The target is a PAS domain-containing protein from an unclassified Rhizobium.

Target sequence: MRHNATRLLLDYFNRIRGKEDAPLRRDVNPSEIPRLLPDIFMLEAVDNRWFRFRLAGTRLCAALGQEARGEEFGMVWTLDDRRRMTLAAQSVLANRLPLIVEARDAHSGEAVELSLLPLRSSEAECDRLIGVFSRTDPDRPLRLGMELAVERMRFVTADQPRPPEPEIRPAPETVIRARGLALRVLDGGKAG

Starting minibinder: MKEFTLEEIVEELKEEIEDPAAEDILTMFLQFVKDNFGEDSEKTIEYFNQLLAFLSENYGFDLD

Folding the sequences together gives this model.
């Protein structure tokens, strides 16, 4: 169920974005994802520095032990992971790459999963996130609202994966030029 | 002039930035491009340049 909700949202996301790296917020239609709504959330970037909940499903709010709308996204995380998660969310918007987060409730040890998917507010501006939150046991009562600690994070592609035979090539080097780091990278002969 | 692999550039960036949060992002990025594009693709270069710009903005190092 947890992984199923993430897959469903990612499939929907890929369908509505078409050829763009991220869909427009206005193209998200709740009637197309009714089963996800209790667990869905949406974040808004504020001053390109932190994130605020614009929407939060009822099951998510119950898990957090409070209404999340208007609250800072960082507040759901342990103090140790707050800045890490803020930076990770910023990177999702900057690179337009979906992120999957495996976390645990610091109080109960219950595993949870979140997704962060980029949304555009306009043609040029990508400053929203949509995600779904999944508890391992969503029916288990909580004595305390959850406080999340990160276990693992990974970027996932919004695009179609490589062809089915991915082991055809060794990993060739990439040519990168980076001044200010006192190094240069030239690998054009190995690109192919 | 010296040629570097993407892994070597990422390690240099980690040393320059010295922030575990950014190091995690760089590590995830390496795994992502290895899993999906390989290090030789235009997509890898595009994503890496976007990531560099993001990190430069947040940590104040020069990309030129």
């Amino acid at each position: 169920m947890r992984h199923n909700a993430t897959r469903l949202l990612l499939d929907y996301f890929n369908r509505i974005r078409g050829k763009e790296d991220a869909p427009l917020r206005r193209d998200v239609n709740p009637s197309e994802i009714p089963r996800l709504l209790p667990d869905i959330f949406m974040l808004e970037a504020v001053d390109n520095r932190w994130f605020r909940f614009r929407l939060a499903g009822t099951r998510l709010c119950a898990a957090l032990g409070q209404e999340a709308r208007g609250e800072e996204f960082g507040m759901v995380w342990t103090l140790d992971d707050r800045r890490r998660m803020t930076l990770a969310a910023q990177s999702v918007l900057a690179n337009r790459l979906p992120l999957i987060v495996e976390a645990r409730d610091a109080h109960s040890g219950e595993a949870v999963e979140l997704s962060l998917l980029p949304l555009r507010s306009s043609e040029a501006e990508c400053d929203r996130l949509i995600g779904v939150f999944s508890r391992t046991d969503p029916d288990r009562p909580l004595r305390l609202g959850m406080e999340l600690a990160v276990e693992r994070m990974r970027f996932v592609t919004a695009d179609q994966p490589r062809p089915p035979e991915p082991e055809i090539r060794p990993a060739p080097e990439t040519v990168i030029r980076a001044r200010g780091l006192a190094l240069r990278v030239l690998d054009g002969g190995k690109a192919g | 002039m010296k040629e570097f692999t993407l892994e070597e550039i990422v390690e240099e960036l980690k040393e320059e930035i010295e922030d575990p949060a950014a190091e995690d992002i760089l590590t995830m990025f390496l795994q992502f491009v290895k899993d999906n594009f390989g290090e030789d693709s235009e997509k890898t270069i595009e994503y890496f340049n976007q990531l560099l710009a993001f990190l430069s903005e947040n940590y104040g190092f020069d990309l030129d």

All structures and binding outcomes here were computed, not measured.

The first design changed glutamate 3 to lysine, phenylalanine 4 to tyrosine and asparagine 36 to glutamine, and was predicted to bind far worse than the start. The first two, in the binder's opening strand, had little contact before or after. The loop residue Asn36 had rested against target Thr157, which glutamine only grazed. The binder shifted, and its Ile25 lost target Phe155.

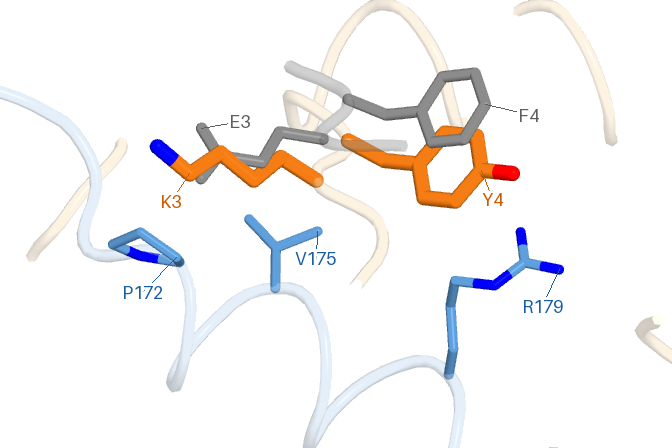
Phenylalanine 4 to tyrosine and glutamate 3 to lysine near target Pro172, Val175 and Arg179, with old side chains gray, new ones orange and target residues blue. In every panel, a dashed line is a polar contact in that particular model; the text follows the consensus of the predictions, so the two can differ.

With glutamate 3 to leucine and phenylalanine 29 to lysine, the binder likely ranked far below the start. No reliable binding arrangement emerged. Phe29, in helix 2, had brushed target Phe155, so a charge there may have been unwelcome beside a hydrophobic surface.

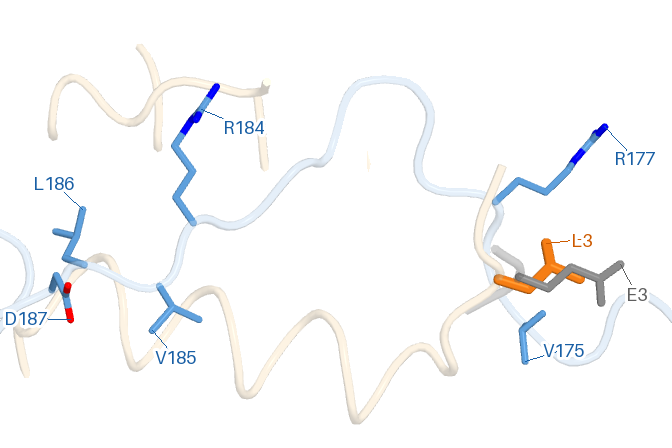
Glutamate 3 to leucine, with target Val175, Arg177 and Arg184 to Asp187.

Against the start, aspartate 24 to glutamate and glutamate 46 to lysine were predicted to make a better binder, which became the incumbent. In helix 2, the longer Glu24 kept the salt bridge to target Arg84 and also reached Met153. In helix 3, Lys46 paired with target Asp21, where glutamate had made no lasting contact. The binder also shifted, bringing its N-terminus against target Ala178 and Arg179. Either substitution could have helped.

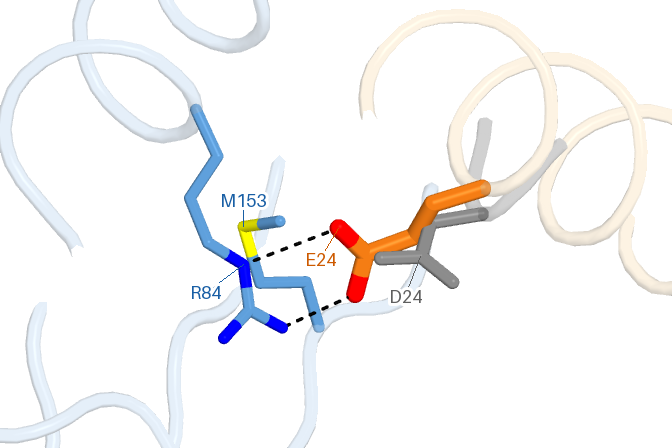
Aspartate 24 to glutamate, with target Arg84 and Met153.

Aspartate 19 to tryptophan, isoleucine 25 to glutamine and phenylalanine 48 to leucine together impaired predicted binding severely. The loop at 19 traded its salt bridge with target Arg83 for packing on Leu87. Gln25, in helix 2, hydrogen-bonded to target Ser91 but lost Phe155, and the smaller Leu48 in helix 3 no longer reached target Ile176. The new contacts apparently could not repay these losses.

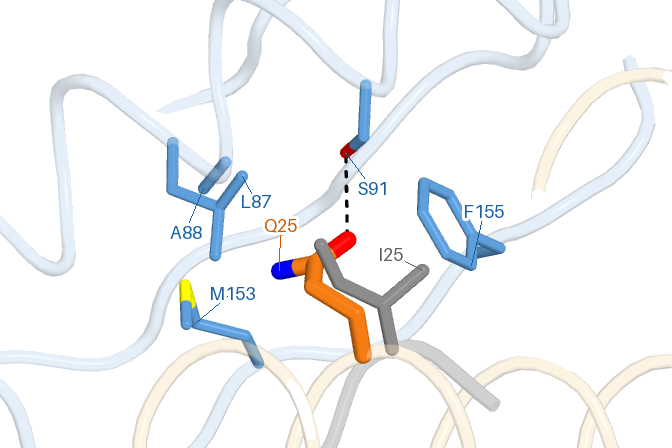
Isoleucine 25 to glutamine, with target Leu87, Ala88, Ser91, Met153 and Phe155.

Isoleucine 45 to threonine and serine 56 to glycine, both in helix 3, gave a design predicted to perform like the incumbent, which stayed. Either side chain at 45 only skimmed target Ile176, and position 56 had no stable contact. New backbone hydrogen bonds to the target's C-terminus brought no evident benefit.

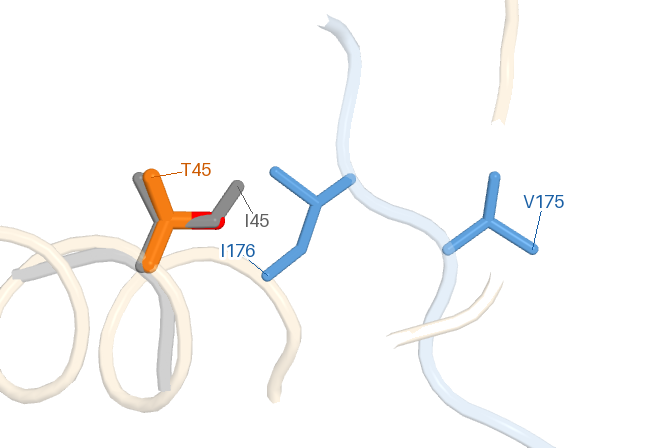
Isoleucine 45 to threonine, with target Val175 and Ile176.

With glutamate 3 to lysine, phenylalanine 4 to tyrosine and leucine 63 to valine, the binder likely ranked alongside the incumbent and did not replace it. Lys3 gave up a salt bridge to target Arg177 but lay against Glu173 and Ile176. Tyr4 packed on target Ile176 without the former backbone hydrogen bond, and Val63, in the closing strand, lost target Leu183. Repositioning may have compensated. The same pair at 3 and 4 had appeared in the first design, casting suspicion on its Gln36, although the backgrounds differed.

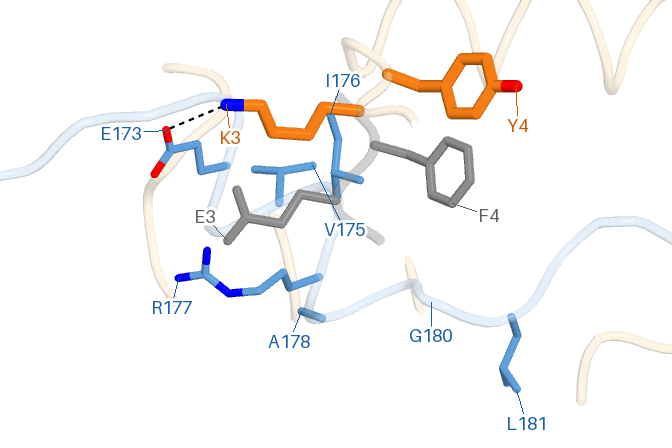
Phenylalanine 4 to tyrosine and glutamate 3 to lysine, with target Glu173 and Val175 to Ala178.

Against the incumbent, phenylalanine 4 to leucine, isoleucine 9 to leucine and glutamate 24 to lysine were predicted to leave a much poorer binder. Leu4 kept backbone pairing, but both it and Leu9, in helix 1, lost target Leu181. Lys24 put a positive charge against target Arg84 in place of a salt bridge, a plausible source of the damage.

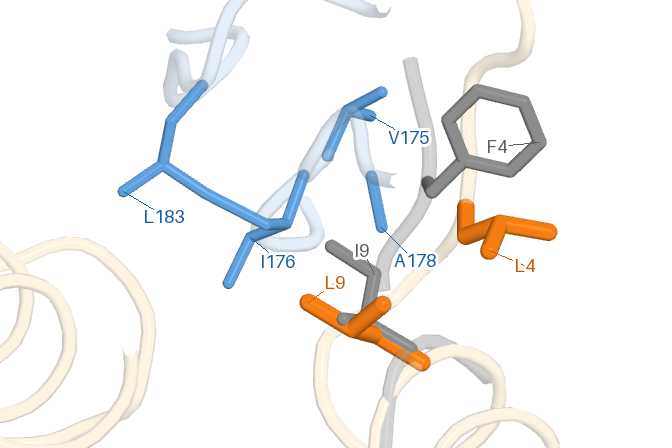
Phenylalanine 4 to leucine and isoleucine 9 to leucine, with target Val175, Ile176, Ala178 and Leu183.

Asparagine 36 to leucine and lysine 43 to arginine sharply weakened modelled binding. Leu36 still lay against target Thr157, and Arg43, in helix 3, kept the salt bridge to target Asp159, so the contacts did not explain the drop. Asparagine can adopt backbone angles that most residues find costly, and may have helped shape this loop.

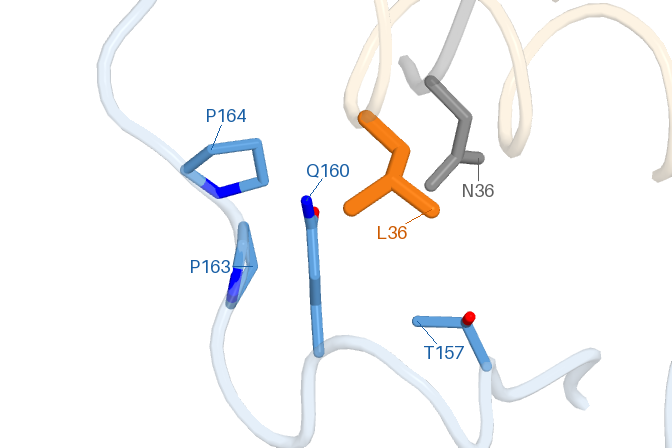
Asparagine 36 to leucine, with target Thr157, Gln160, Pro163 and Pro164.

The design with glutamate 57 to aspartate and aspartate 64 to isoleucine was computed to match the incumbent, which was retained. Position 57, in helix 3, lost only a glancing contact with target Lys190. The terminal Ile64 gave up a salt bridge to target Arg184 but still packed against it and kept the backbone hydrogen bond to Ala182, suggesting that the charge was dispensable.

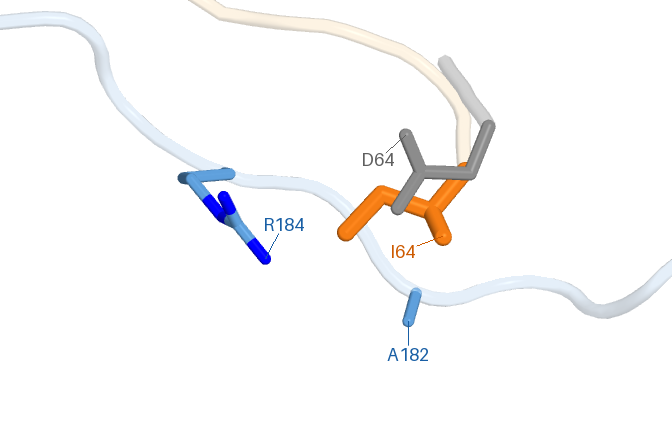
Aspartate 64 to isoleucine, with target Ala182 and Arg184.

With glutamate 24 to aspartate and tyrosine 47 to glutamate, the binder likely ranked far below the incumbent. It docked differently: Asp24 left target Arg84 for Pro38 and Thr58, while position 47, in helix 3, left target Leu97 for Asn29 and Ser31. Aspartate had bridged to Arg84 in the starting design, so a new charge beside hydrophobic Leu97 seemed the likelier cause.

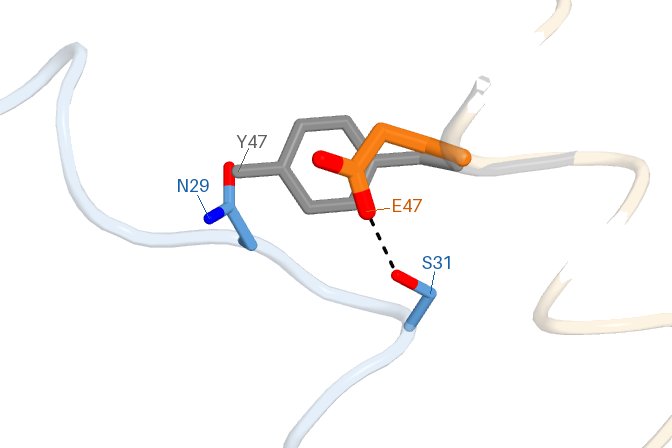
Tyrosine 47 to glutamate, with target Asn29 and Ser31.

Isoleucine 9 to alanine and isoleucine 25 to threonine were predicted to leave the binder far poorer than the incumbent. Ala9 kept target Ile176 but lost Leu181, and the smaller, more polar Thr25 only skimmed target Leu87, Ser91 and Phe155. Both substitutions removed hydrophobic bulk, probably loosening the fit.

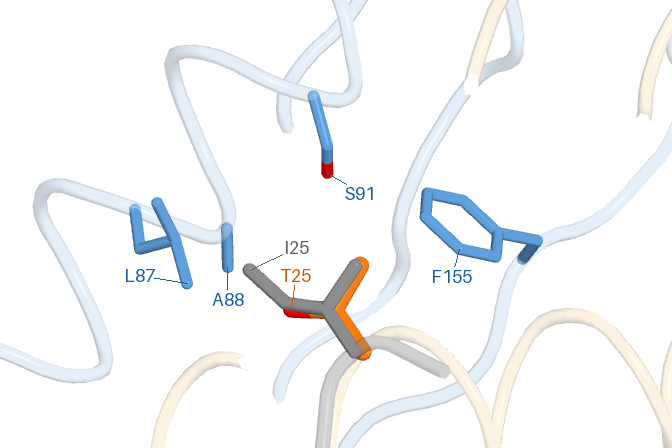
Isoleucine 25 to threonine, with target Leu87, Ala88, Ser91 and Phe155.

Phenylalanine 32 to tryptophan and asparagine 58 to lysine hardly moved predicted binding and were not kept. Trp32, in helix 2, preserved the aromatic packing on target Leu97, Phe155 and Val156 and hydrogen-bonded to Thr157. Lys58, in helix 3, engaged target Leu87 and Gln90 more closely, but losses elsewhere may have offset this.

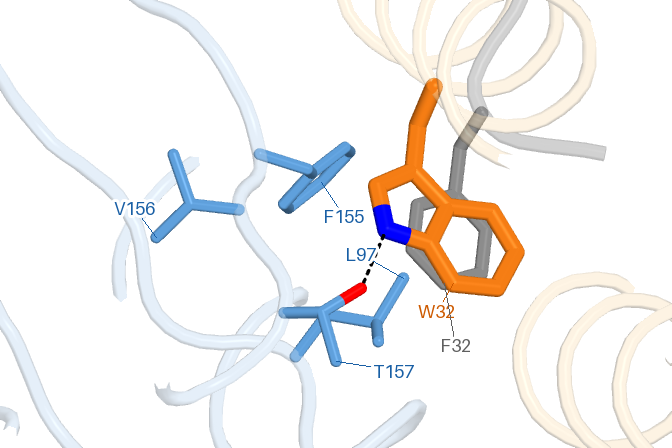
Phenylalanine 32 to tryptophan, with target Leu97, Phe155, Val156 and Thr157.

Alanine 22 to proline and methionine 28 to tyrosine, both in helix 2, gave a design predicted to underperform the incumbent badly. It could not be placed on the target with confidence. Flexible Met28 had nestled against target Leu99, Met153 and Phe155, where a rigid ring might not fit. Alternatively, proline may have distorted the helix near target Leu87.

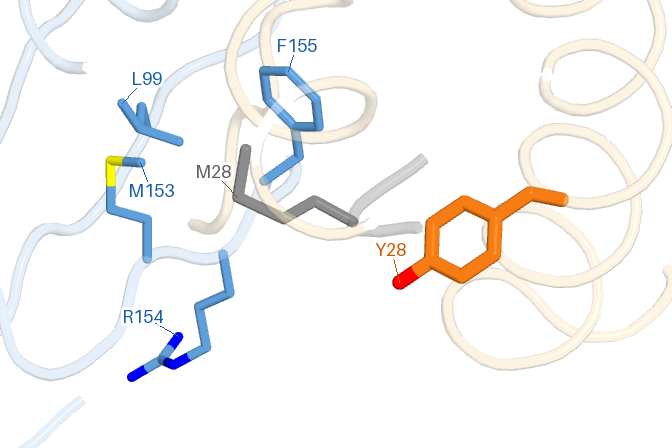
Methionine 28 to tyrosine, overlaid on the earlier pose, with target Leu99, Met153, Arg154 and Phe155.

With methionine 1 to phenylalanine and leucine 13 to phenylalanine, the binder likely ranked below the incumbent. Met1 had lain against target Ala178 and Arg179, and Leu13, in helix 1, against target Leu183. Neither ring held those contacts, and the opening strand lost others as the binder shifted, so the added bulk apparently fitted poorly.

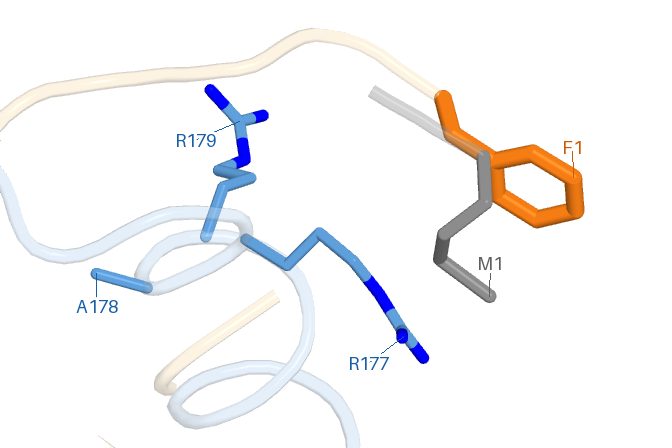
Methionine 1 to phenylalanine, with target Arg177, Ala178 and Arg179.

Against the incumbent, aspartate 19 to glutamate and isoleucine 25 to alanine were predicted to make a far poorer binder. No dependable complex was obtained. Glutamate preserved the charge that had paired with target Arg83, whereas alanine removed most of the side chain covering target Leu87 and Phe155, making it the stronger suspect.

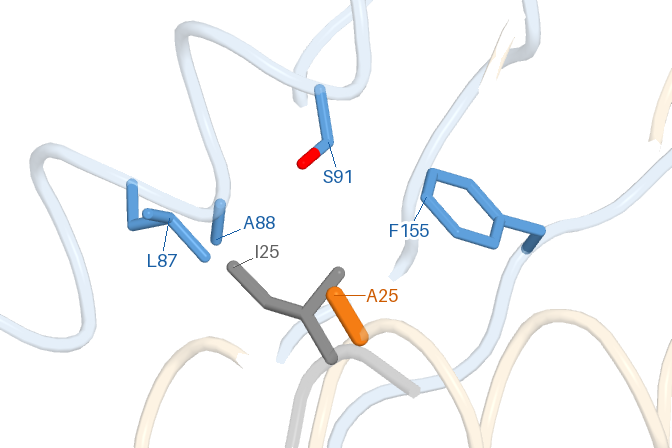
Isoleucine 25 to alanine, with target Leu87, Ala88, Ser91 and Phe155.

Phenylalanine 37 to proline and tyrosine 47 to serine improved predicted binding, and this design became the incumbent. Ser47 exchanged packing on target Leu97 for a hydrogen bond to the backbone of Asn95. Pro37 only brushed target Ala171 and Pro172, but may have stiffened its loop. The ring at 47 was evidently not required, and a small neutral group seemed to suit the site better than the earlier glutamate.

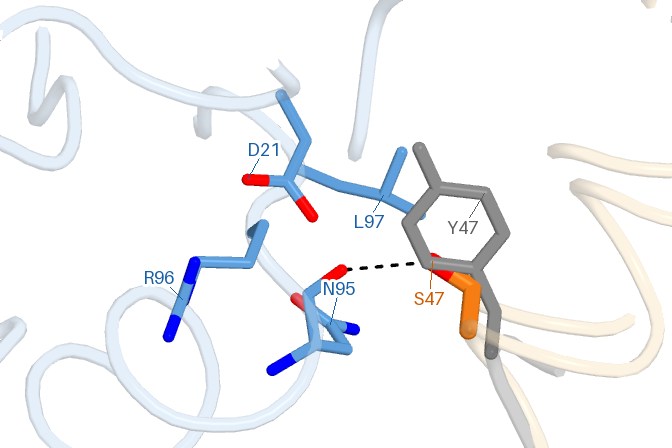
Tyrosine 47 to serine, with target Asp21, Asn95, Arg96 and Leu97.

The design with glutamate 12 to tyrosine, glutamate 18 to lysine and glutamine 50 to glycine was predicted to outperform the incumbent and replaced it. In helix 1, Glu12 had simply rested on target Leu181. Tyrosine covered Leu181, Ala182 and Leu183 and hydrogen-bonded to the backbone of both leucines, while binder Phe4 regained target Gly180 and Leu181. Lys18, in a loop, and Gly50, in helix 3, made little or no contact, so Tyr12 was the likeliest contributor, though it was not tested alone.

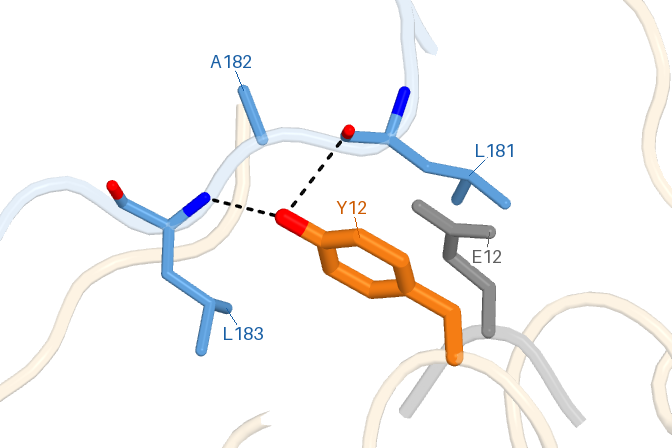
Glutamate 12 to tyrosine, with target Leu181, Ala182 and Leu183.

That design was the best overall, with a confidently modelled interface and far better predicted binding than the start. It carried Tyr12, Lys18, Glu24, Pro37, Lys46, Ser47 and Gly50.

Final sequence: MKEFTLEEIVEYLKEEIKDPAAEEILTMFLQFVKDNPGEDSEKTIKSFNGLLAFLSENYGFDLD

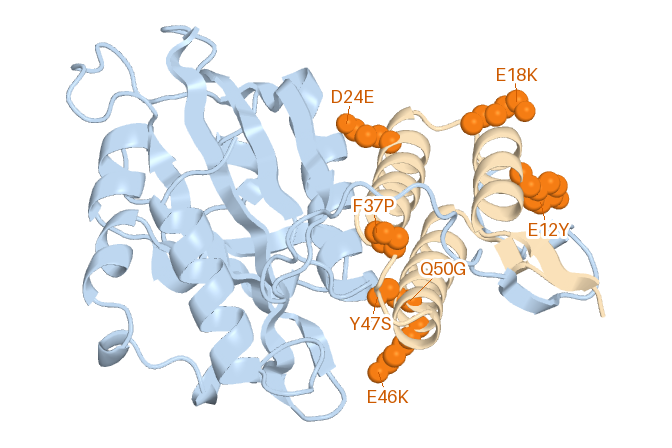
The whole final complex, with the target pale blue, the binder pale orange and side chains that differ from the start as orange spheres.

Overall, the predictions favored a hydrophobic face on binder helix 2, with Ile25, a flexible Met28 and an aromatic residue at 32 gathered around target Phe155. They also favored holding the target's Thr174 to Leu186 stretch through backbone pairing with both binder ends, hydrophobic side chains at 4, 9 and 48, and tyrosine at 12. The preferred polar contacts were acids at binder 19 and 24 for target Arg83 and Arg84, lysine at 46 for target Asp21, and serine at 47 for the backbone of target Asn95.

Since substitutions always came in groups, the cautions are inferences. The predictions argued against smaller or polar residues at binder 25, positive charge at 24 or 29, an acid at 47, added bulk at 1, 13 or 28, proline at 22, and replacing Asn36.